The target is a plasmid stabilization system protein from Haliscomenobacter: MANSYQIVVTPRAEQKLEDIVFYVKENASEETAEKVRKGILETIKSLAKMPTAHPLVPEISTEQVVFRRIMKWSYRIIYTIKENELTVVVVEINHEKEDLEKLKGVIL

The starting binder is a nanobody, numbered sequentially along its chain: EVQLVESGGGLVQPGGSLRLSCTTSTSGQTILRMGWYRQAPGKQRELVASINILDVPKYADSMKGRFTISRDNARNTVFLEMNNLTTEDTAVYYCNAEAYRFGGPVKDYWGQGTQVTVSS

A model of the two together, with the target as the first chain:
Amino acid sequence: MANSYQIVVTPRAEQKLEDIVFYVKENASEETAEKVRKGILETIKSLAKMPTAHPLVPEISTEQVVFRRIMKWSYRIIYTIKENELTVVVVEINHEKEDLEKLKGVIL
Amino acid sequence: EVQLVESGGGLVQPGGSLRLSCTTSTSGQTILRMGWYRQAPGKQRELVASINILDVPKYADSMKGRFTISRDNARNTVFLEMNNLTTEDTAVYYCNAEAYRFGGPVKDYWGQGTQVTVSS
């Protein structure tokens, strides 16, 4: 049987999602903002299966913690996998153009 | 809610070692960080060591090299290995957990404390 992973969204990642939704609401519409929220959350839920199927993010990974990302539209969802606990931890959500170097030392 | 139970304190001679453990139980909360703080009589509670949900430890500068924090595979117990103890390490040691539910605030939870006494 294929494993199903539990999904944890950190308070930082949750806040980043709300920041994105607020920005879209102010610069487009409430309807578009809710579409963005729903799409990102559905993409996060998809990580319950085969979370190793998505690219590594070596720019911010360390010897102890390996990060991966999945995209929804232009949004990057950054996560790590605790394999011994069958748990995906989503640590960051940002726009694909944001500088990954700025995340070193600030995730969590 | 999150409940914390510490154990492993006691009396030890200078230069000795102790291992503290803290077992958690949760009801629907996610633990983001667990750690140990200590408070000597007349002093403020200070961080000793913590370990986050990604298993990354953090130590107060004065504790580096003497103390080691770890988590077991069950995820419900955190340990503090204390070596080369001195009388300056005498304090009540408190287990702490930062936890949250998705959509809710991050909250701190504290154990009742365990006494560590370093004396000849």

The binder meets the target in two main patches. Its CDR2 loop lies against a hydrophobic surface formed by target V65, F67, V89 and L108, with charged K82 and E85 at the rim. CDR3, with help from CDR1, covers target V8 to E14, where a strand runs into a helix.

All structures and effects here come from comparing computer predictions, and none is measured. Each design is made from, and judged against, the best one so far, which I call the baseline.

## Design 1: positions 32 and 56

We begin with L to I at position 32 and V to F at position 56. In CDR1, L32 rests on target P11, while V56 in CDR2 only grazes target V65.

This variant is predicted to bind more loosely than the baseline. I32 keeps P11 and F56 reaches target V65 and L108, but binder L54 loses V65. The new ring may be displacing its neighbour, though we cannot separate the two mutations.

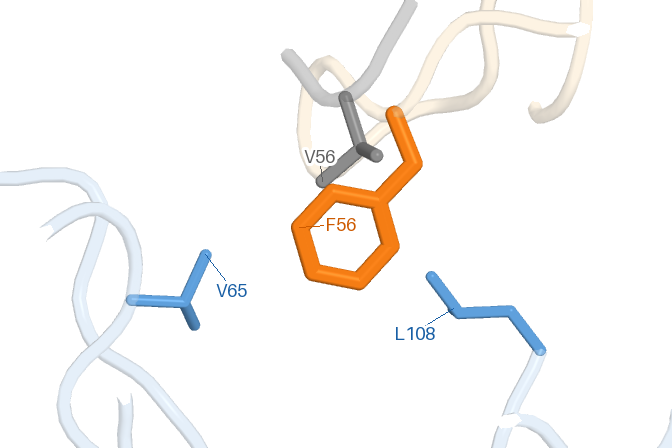
V to F at position 56 beside target V65 and L108, with the old side chain gray, the new one orange and the target's residues blue. Each close-up shows one of several predicted models, with close polar atoms joined by dashes; a bond that most other predictions lack is treated as absent in the text.

## Design 2: position 52

The mutation is N to R at position 52, in CDR2, where the asparagine just brushes target L108.

With arginine, predicted binding comes out weaker. R52 lies against L108 and hydrogen bonds to its backbone, so the contacts alone do not explain the loss. Confining a long, positive side chain here may cost more than it returns.

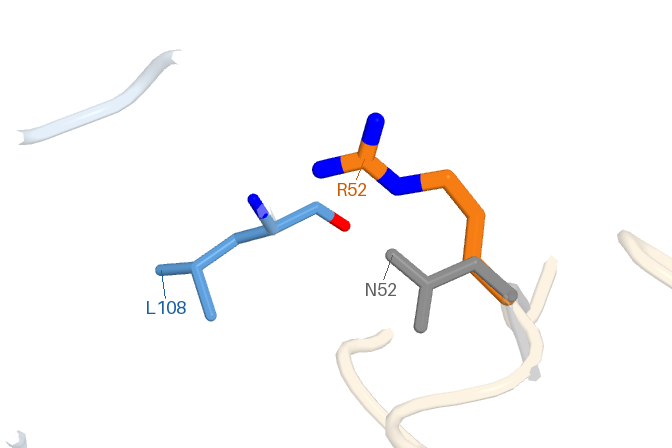
N to R at position 52, with target L108.

## Design 3: position 54

Here we have L to F at position 54. This CDR2 leucine sits among target V65, F67, V89 and L108.

The variant's modelled affinity is lower than the baseline's. The ring keeps V65, V89 and L108 and adds T80 and V91, but gives up F67. The hollow probably suits the shape of leucine better than a flat ring.

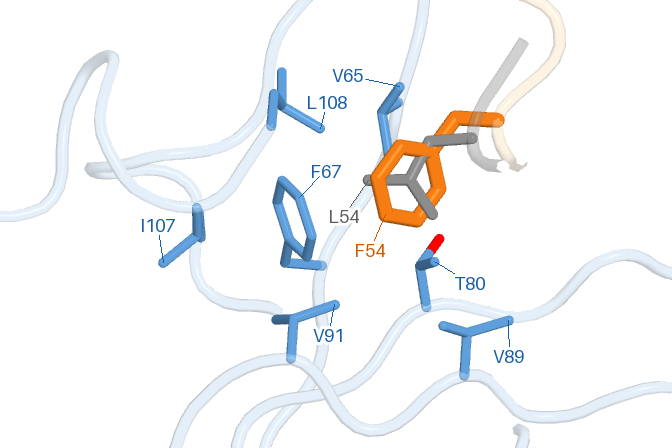
L to F at position 54, among target V65, F67, T80, V89, V91, I107 and L108.

## Design 4: position 55

This is D to L at position 55, in CDR2. The aspartate lies near target E85, a charge of the same sign.

In the prediction, the variant badly underperforms the baseline, and the model cannot place it reliably. Removing a repulsion sounds helpful, but target K82 is also nearby, and I suspect this charged rim is a poor home for a greasy side chain.

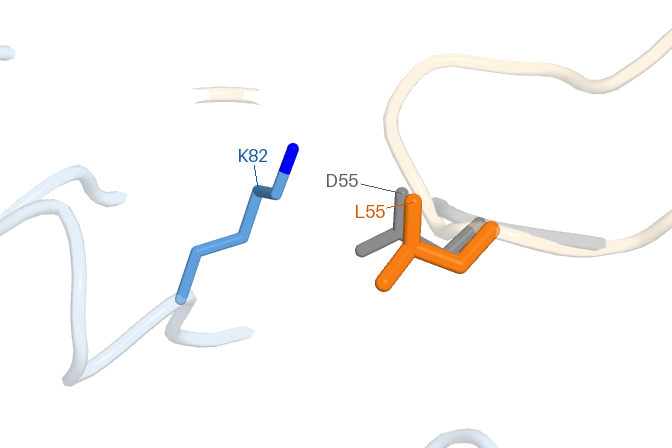
D to L at position 55, laid onto the earlier design's pose, with target K82.

## Design 5: position 54

We try L to R at position 54, replacing the leucine that contacts target V65, F67, V89 and L108.

This one is dropped, as it is expected to bind far worse. No dependable pose emerges. The likely cause is a charge driven into a hydrophobic hollow, with nothing to replace the water it sheds.

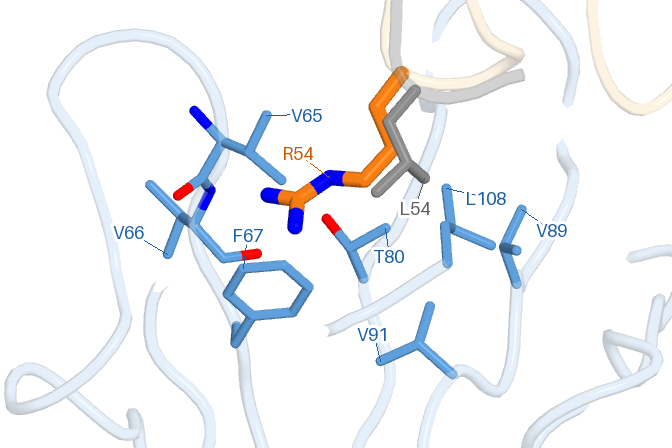
L to R at position 54, laid onto the earlier design's pose, with target V65, V66, F67, T80, V89, V91 and L108.

## Design 6: position 100

In CDR3, we take Y to S at position 100. The tyrosine covers target T10 and P11 and hydrogen bonds to the backbone of V9.

The serine variant is predicted to hold the target more loosely. Only a faint touch on P11 remains. Aromatic rings stack well against proline, and serine is presumably too small to stand in.

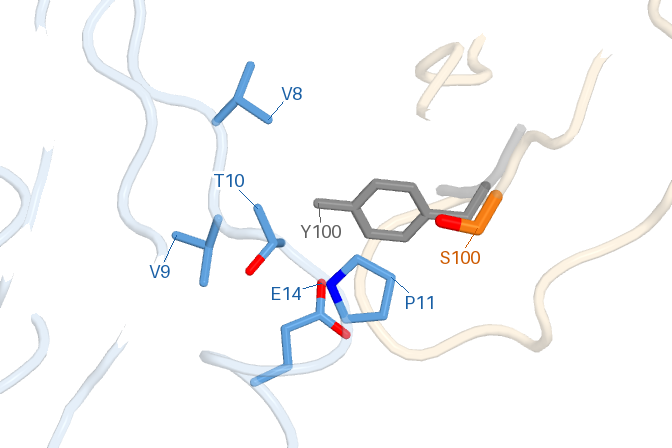
Y to S at position 100, with target V8, V9, T10, P11 and E14.

## Design 7: positions 30 and 102

This pairs T to M at position 30 with F to R at position 102. T30 in CDR1 contacts target V8, and F102 in CDR3 lies against target V9 and E14.

With both, computed binding comes out far weaker, and the pose is uncertain. Arginine might have paired with E14, but losing the ring could outweigh that, or methionine could crowd V8. Either mutation may be responsible.

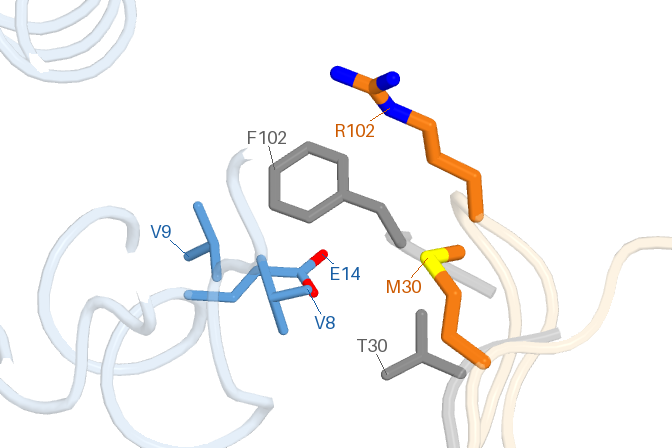
F to R at position 102 and T to M at position 30, laid onto the earlier design's pose, with target V8, V9 and E14.

## Design 8: position 100

Next is Y to F at position 100. This removes just the hydroxyl from the residue that covers target T10 and P11 and bonds to the V9 backbone.

Predicted affinity is higher, and this becomes the baseline. The hydrogen bond is gone, and F100 settles against V9 and P11. Taken with the serine result, this suggests that the ring does the work, and that the hydroxyl does not repay the cost of leaving water.

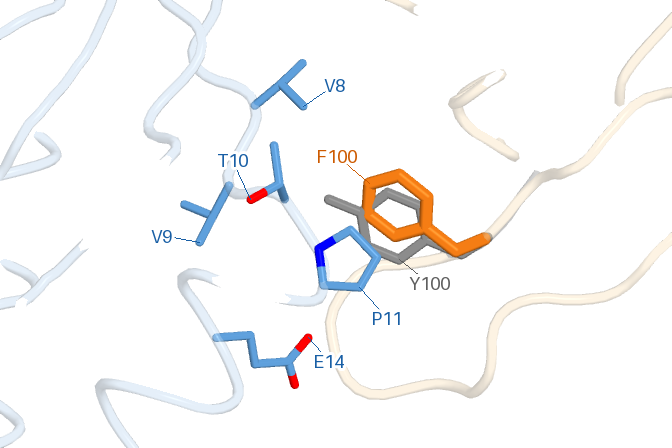
Y to F at position 100, with target V8, V9, T10, P11 and E14.

## Design 9: position 34

The mutation is M to V at position 34, a CDR1 residue with no lasting contact with the target.

Modelled binding roughly parallels the baseline, so methionine stays. Valine makes no steady contact either, as one would expect of a position that usually faces the nanobody's core.

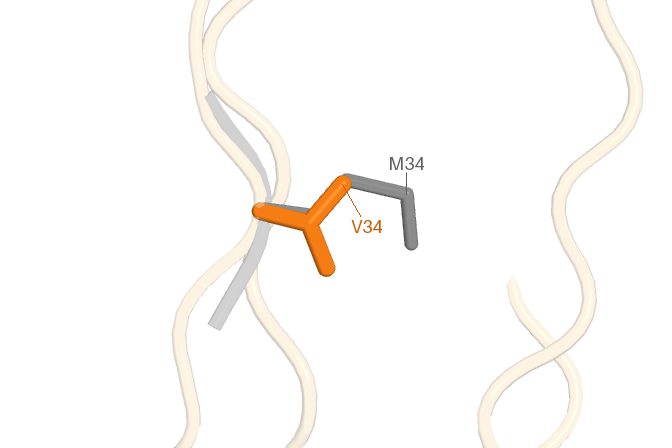
M to V at position 34, with no target residue close enough to draw.

## Design 10: position 52

We now take N to D at position 52. In the current baseline, the asparagine rests against target L108.

This is a keeper, predicted to bind better, and it becomes the baseline. D52 makes the same contact, so the reason is not evident. Since aspartate helps where arginine hurt, a short, negative side chain may suit the local electrostatics or steady the loop.

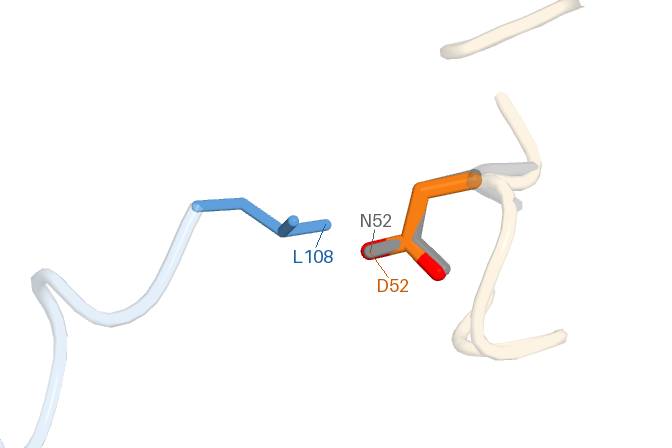
N to D at position 52, with target L108.

## Design 11: position 100

Here the change is F to R at position 100, where the ring contacts target V9 and P11.

The variant is predicted to bind far more loosely. Yet R100 looks well connected: it touches P11, hydrogen bonds to the backbone of V9 and T10, and forms a salt bridge with E14. Such polar bonds must compete with water, and apparently they cannot replace the aromatic packing.

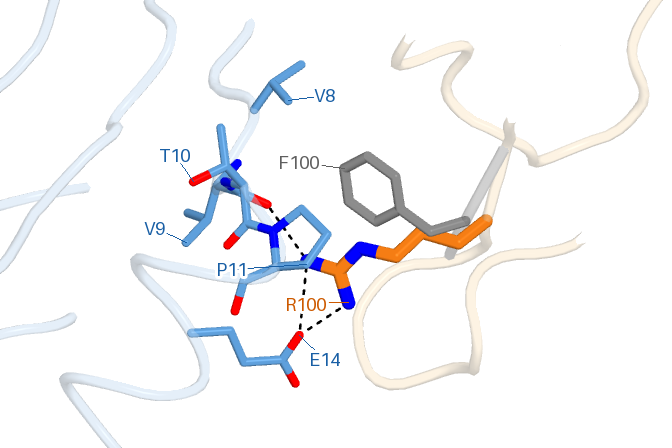
F to R at position 100, with target V8, V9, T10, P11 and E14.

## Design 12: positions 30 and 106

This combines T to S at position 30 with V to L at position 106. T30 contacts target V8, and V106 in CDR3 contacts target P11.

With these mutations, predicted binding comes out stronger, and both join the baseline. Oddly, S30 and L106 only skim those same partners, and binder L32 leaves P11. Meanwhile, binder F100 gains V8. The pair may let that ring seat better, but neither can be credited alone.

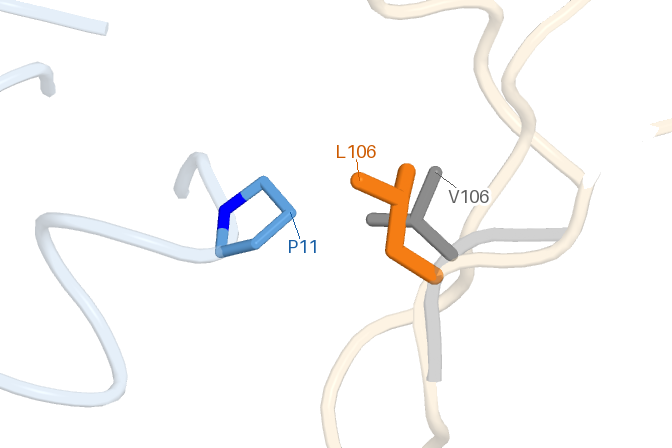
V to L at position 106, with target P11.

## Design 13: positions 52 and 54

We pair D to N at position 52 with L to V at position 54. D52 touches target L108, and L54 contacts target V65, F67, V89 and L108.

Computed affinity is lower than the baseline's. N52 only grazes L108, V54 trades F67 for T80, and binder D55 loses the salt bridge it makes with target K82 in the baseline. New contacts from binder L32, V56 and N73, to target P11, Q64 and E85 respectively, do not compensate. Undoing the aspartate probably contributes, and valine may be too short to reach F67.

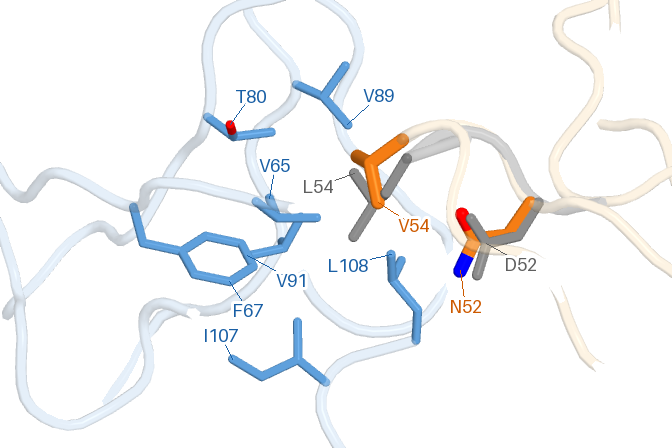
L to V at position 54 and D to N at position 52, with target V65, F67, T80, V89, V91, I107 and L108.

## Design 14: positions 52 and 102

The mutations are D to L at position 52, beside target L108, and F to W at position 102, against target V9 and E14.

The variant's predicted binding falls far short of the baseline, with no trustworthy pose. Losing the aspartate could be the cause, or tryptophan could be too bulky for its place. This design cannot tell us which.

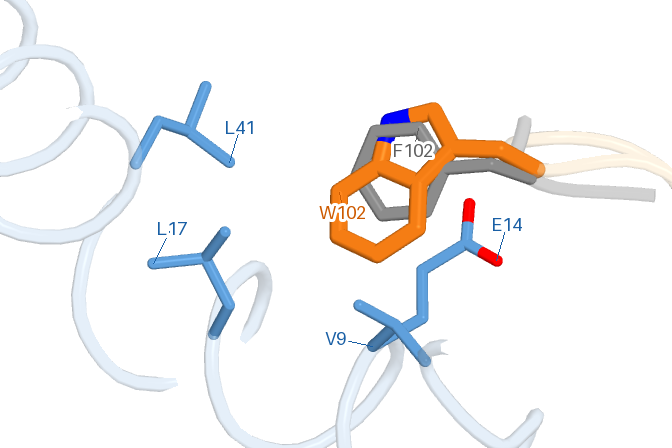
F to W at position 102, with target V9, E14, L17 and L41.

## Design 15: position 100

This is F to L at position 100. The ring now spans target V8, T10 and P11.

We drop it, since it is expected to bind far worse and finds no settled placement. Leucine is hydrophobic too, so the site seems to need a broad, flat aromatic face in particular.

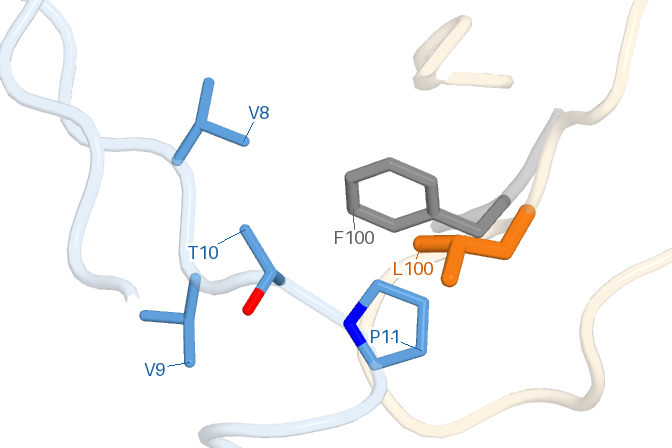
F to L at position 100, laid onto the earlier design's pose, with target V8, V9, T10 and P11.

## Design 16: position 100

We take F to Y at position 100, restoring the hydroxyl on the ring that contacts target V8, T10 and P11.

The variant is modelled to bind more loosely. Y100 keeps T10 and P11 and hydrogen bonds to E14, but loses V8. Binder S30, L32 and N73 pick up contacts with target V8, P11 and E85 respectively. The hydroxyl may draw the ring from its preferred seat, and phenylalanine is now favored in two backgrounds.

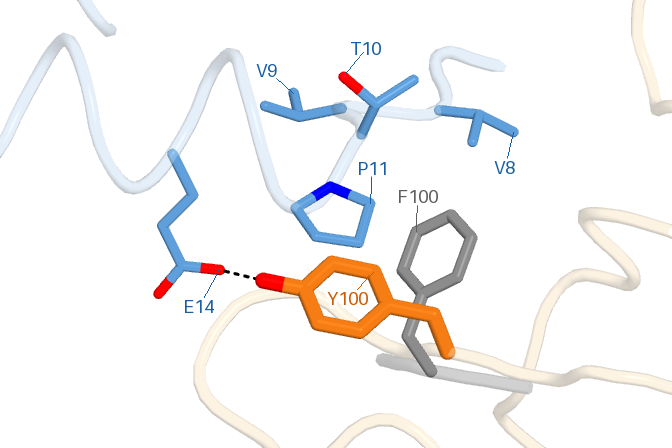
F to Y at position 100, with target V8, V9, T10, P11 and E14.

## Design 17: positions 53 and 100

Here I to A at position 53 accompanies F to G at position 100. In CDR2, I53 contacts target V89 and L108, and its backbone hydrogen bonds to K82. F100 covers target V8, T10 and P11.

With both, predicted binding comes out far weaker, and the model cannot settle on a pose. Hydrophobic surface is stripped from both patches at once. Losing the ring could be enough, so the importance of I53 remains unresolved.

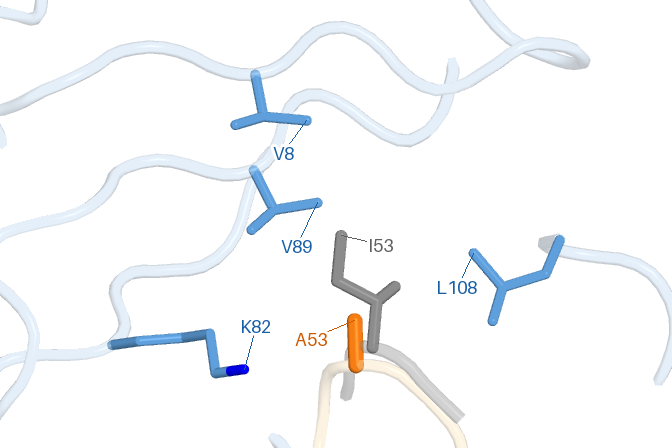
I to A at position 53, laid onto the earlier design's pose, with target V8, K82, V89 and L108.

## Design 18: positions 52 and 55

This pairs D to M at position 52 with D to E at position 55. D52 touches target L108, while D55 forms a salt bridge with target K82 and lies near E85.

Expected affinity is far lower, and the placement is unreliable. Methionine removes a favored aspartate, and the longer glutamate might miss K82 or approach E85 too closely. Their shares cannot be separated.

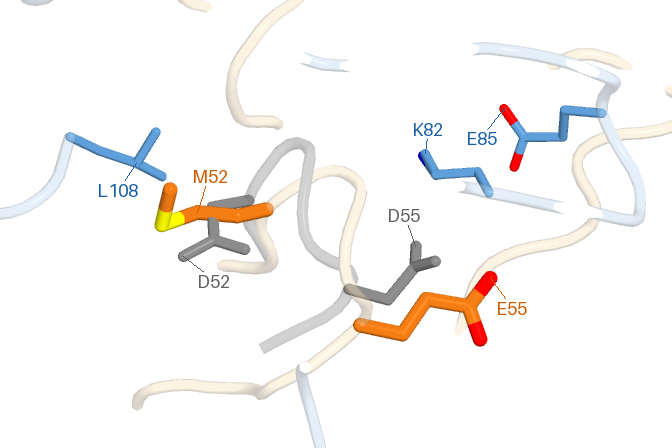
D to E at position 55 and D to M at position 52, laid onto the earlier design's pose, with target K82, E85 and L108.

## What the target wants

The best binder overall is design 12: EVQLVESGGGLVQPGGSLRLSCTTSTSGQSILRMGWYRQAPGKQRELVASIDILDVPKYADSMKGRFTISRDNARNTVFLEMNNLTTEDTAVYYCNAEAFRFGGPLKDYWGQGTQVTVSS

It carries T to S at position 30, N to D at position 52, Y to F at position 100 and V to L at position 106. It is predicted to bind far better than the starting nanobody, with a confidently modelled interface.

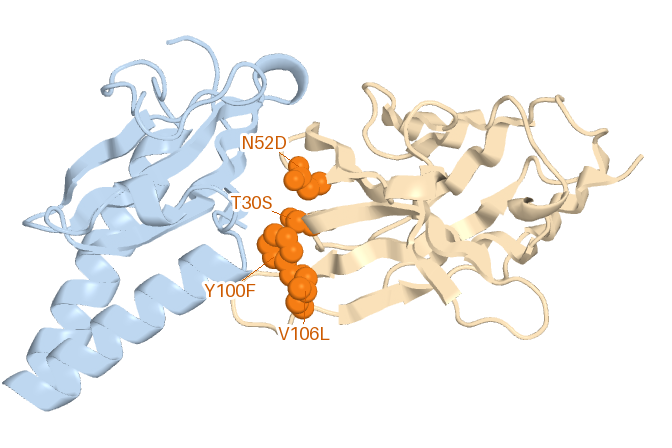
The whole final complex, with the target pale blue, the binder pale orange and the side chains that differ from the start as orange spheres.

The predictions favor a hydrophobic anchor in each patch. Binder position 100 wants phenylalanine over target V8, T10 and P11. Position 54 wants leucine among target V65, F67, V89 and L108, with binder I53 alongside. Binder F102 lies against target V9 and E14, and the G103 backbone bonds to E14. I53 and F102 are sensible to keep, though neither was changed alone.

Around CDR2, the predictions favor short acidic side chains: D52 beside target L108, and D55 paired with target K82. In the final model, binder framework residue R75 also forms a salt bridge with target E85. Serine at 30 and leucine at 106 are supported only as a pair.

They argue against arginine at 52, 54 or 100, a phenyl ring at 54, leucine at 55, and a hydroxyl or a nonaromatic side chain at 100. Extra hydrogen bonds are a poor guide here, since several designs gain them and are still predicted to bind more weakly.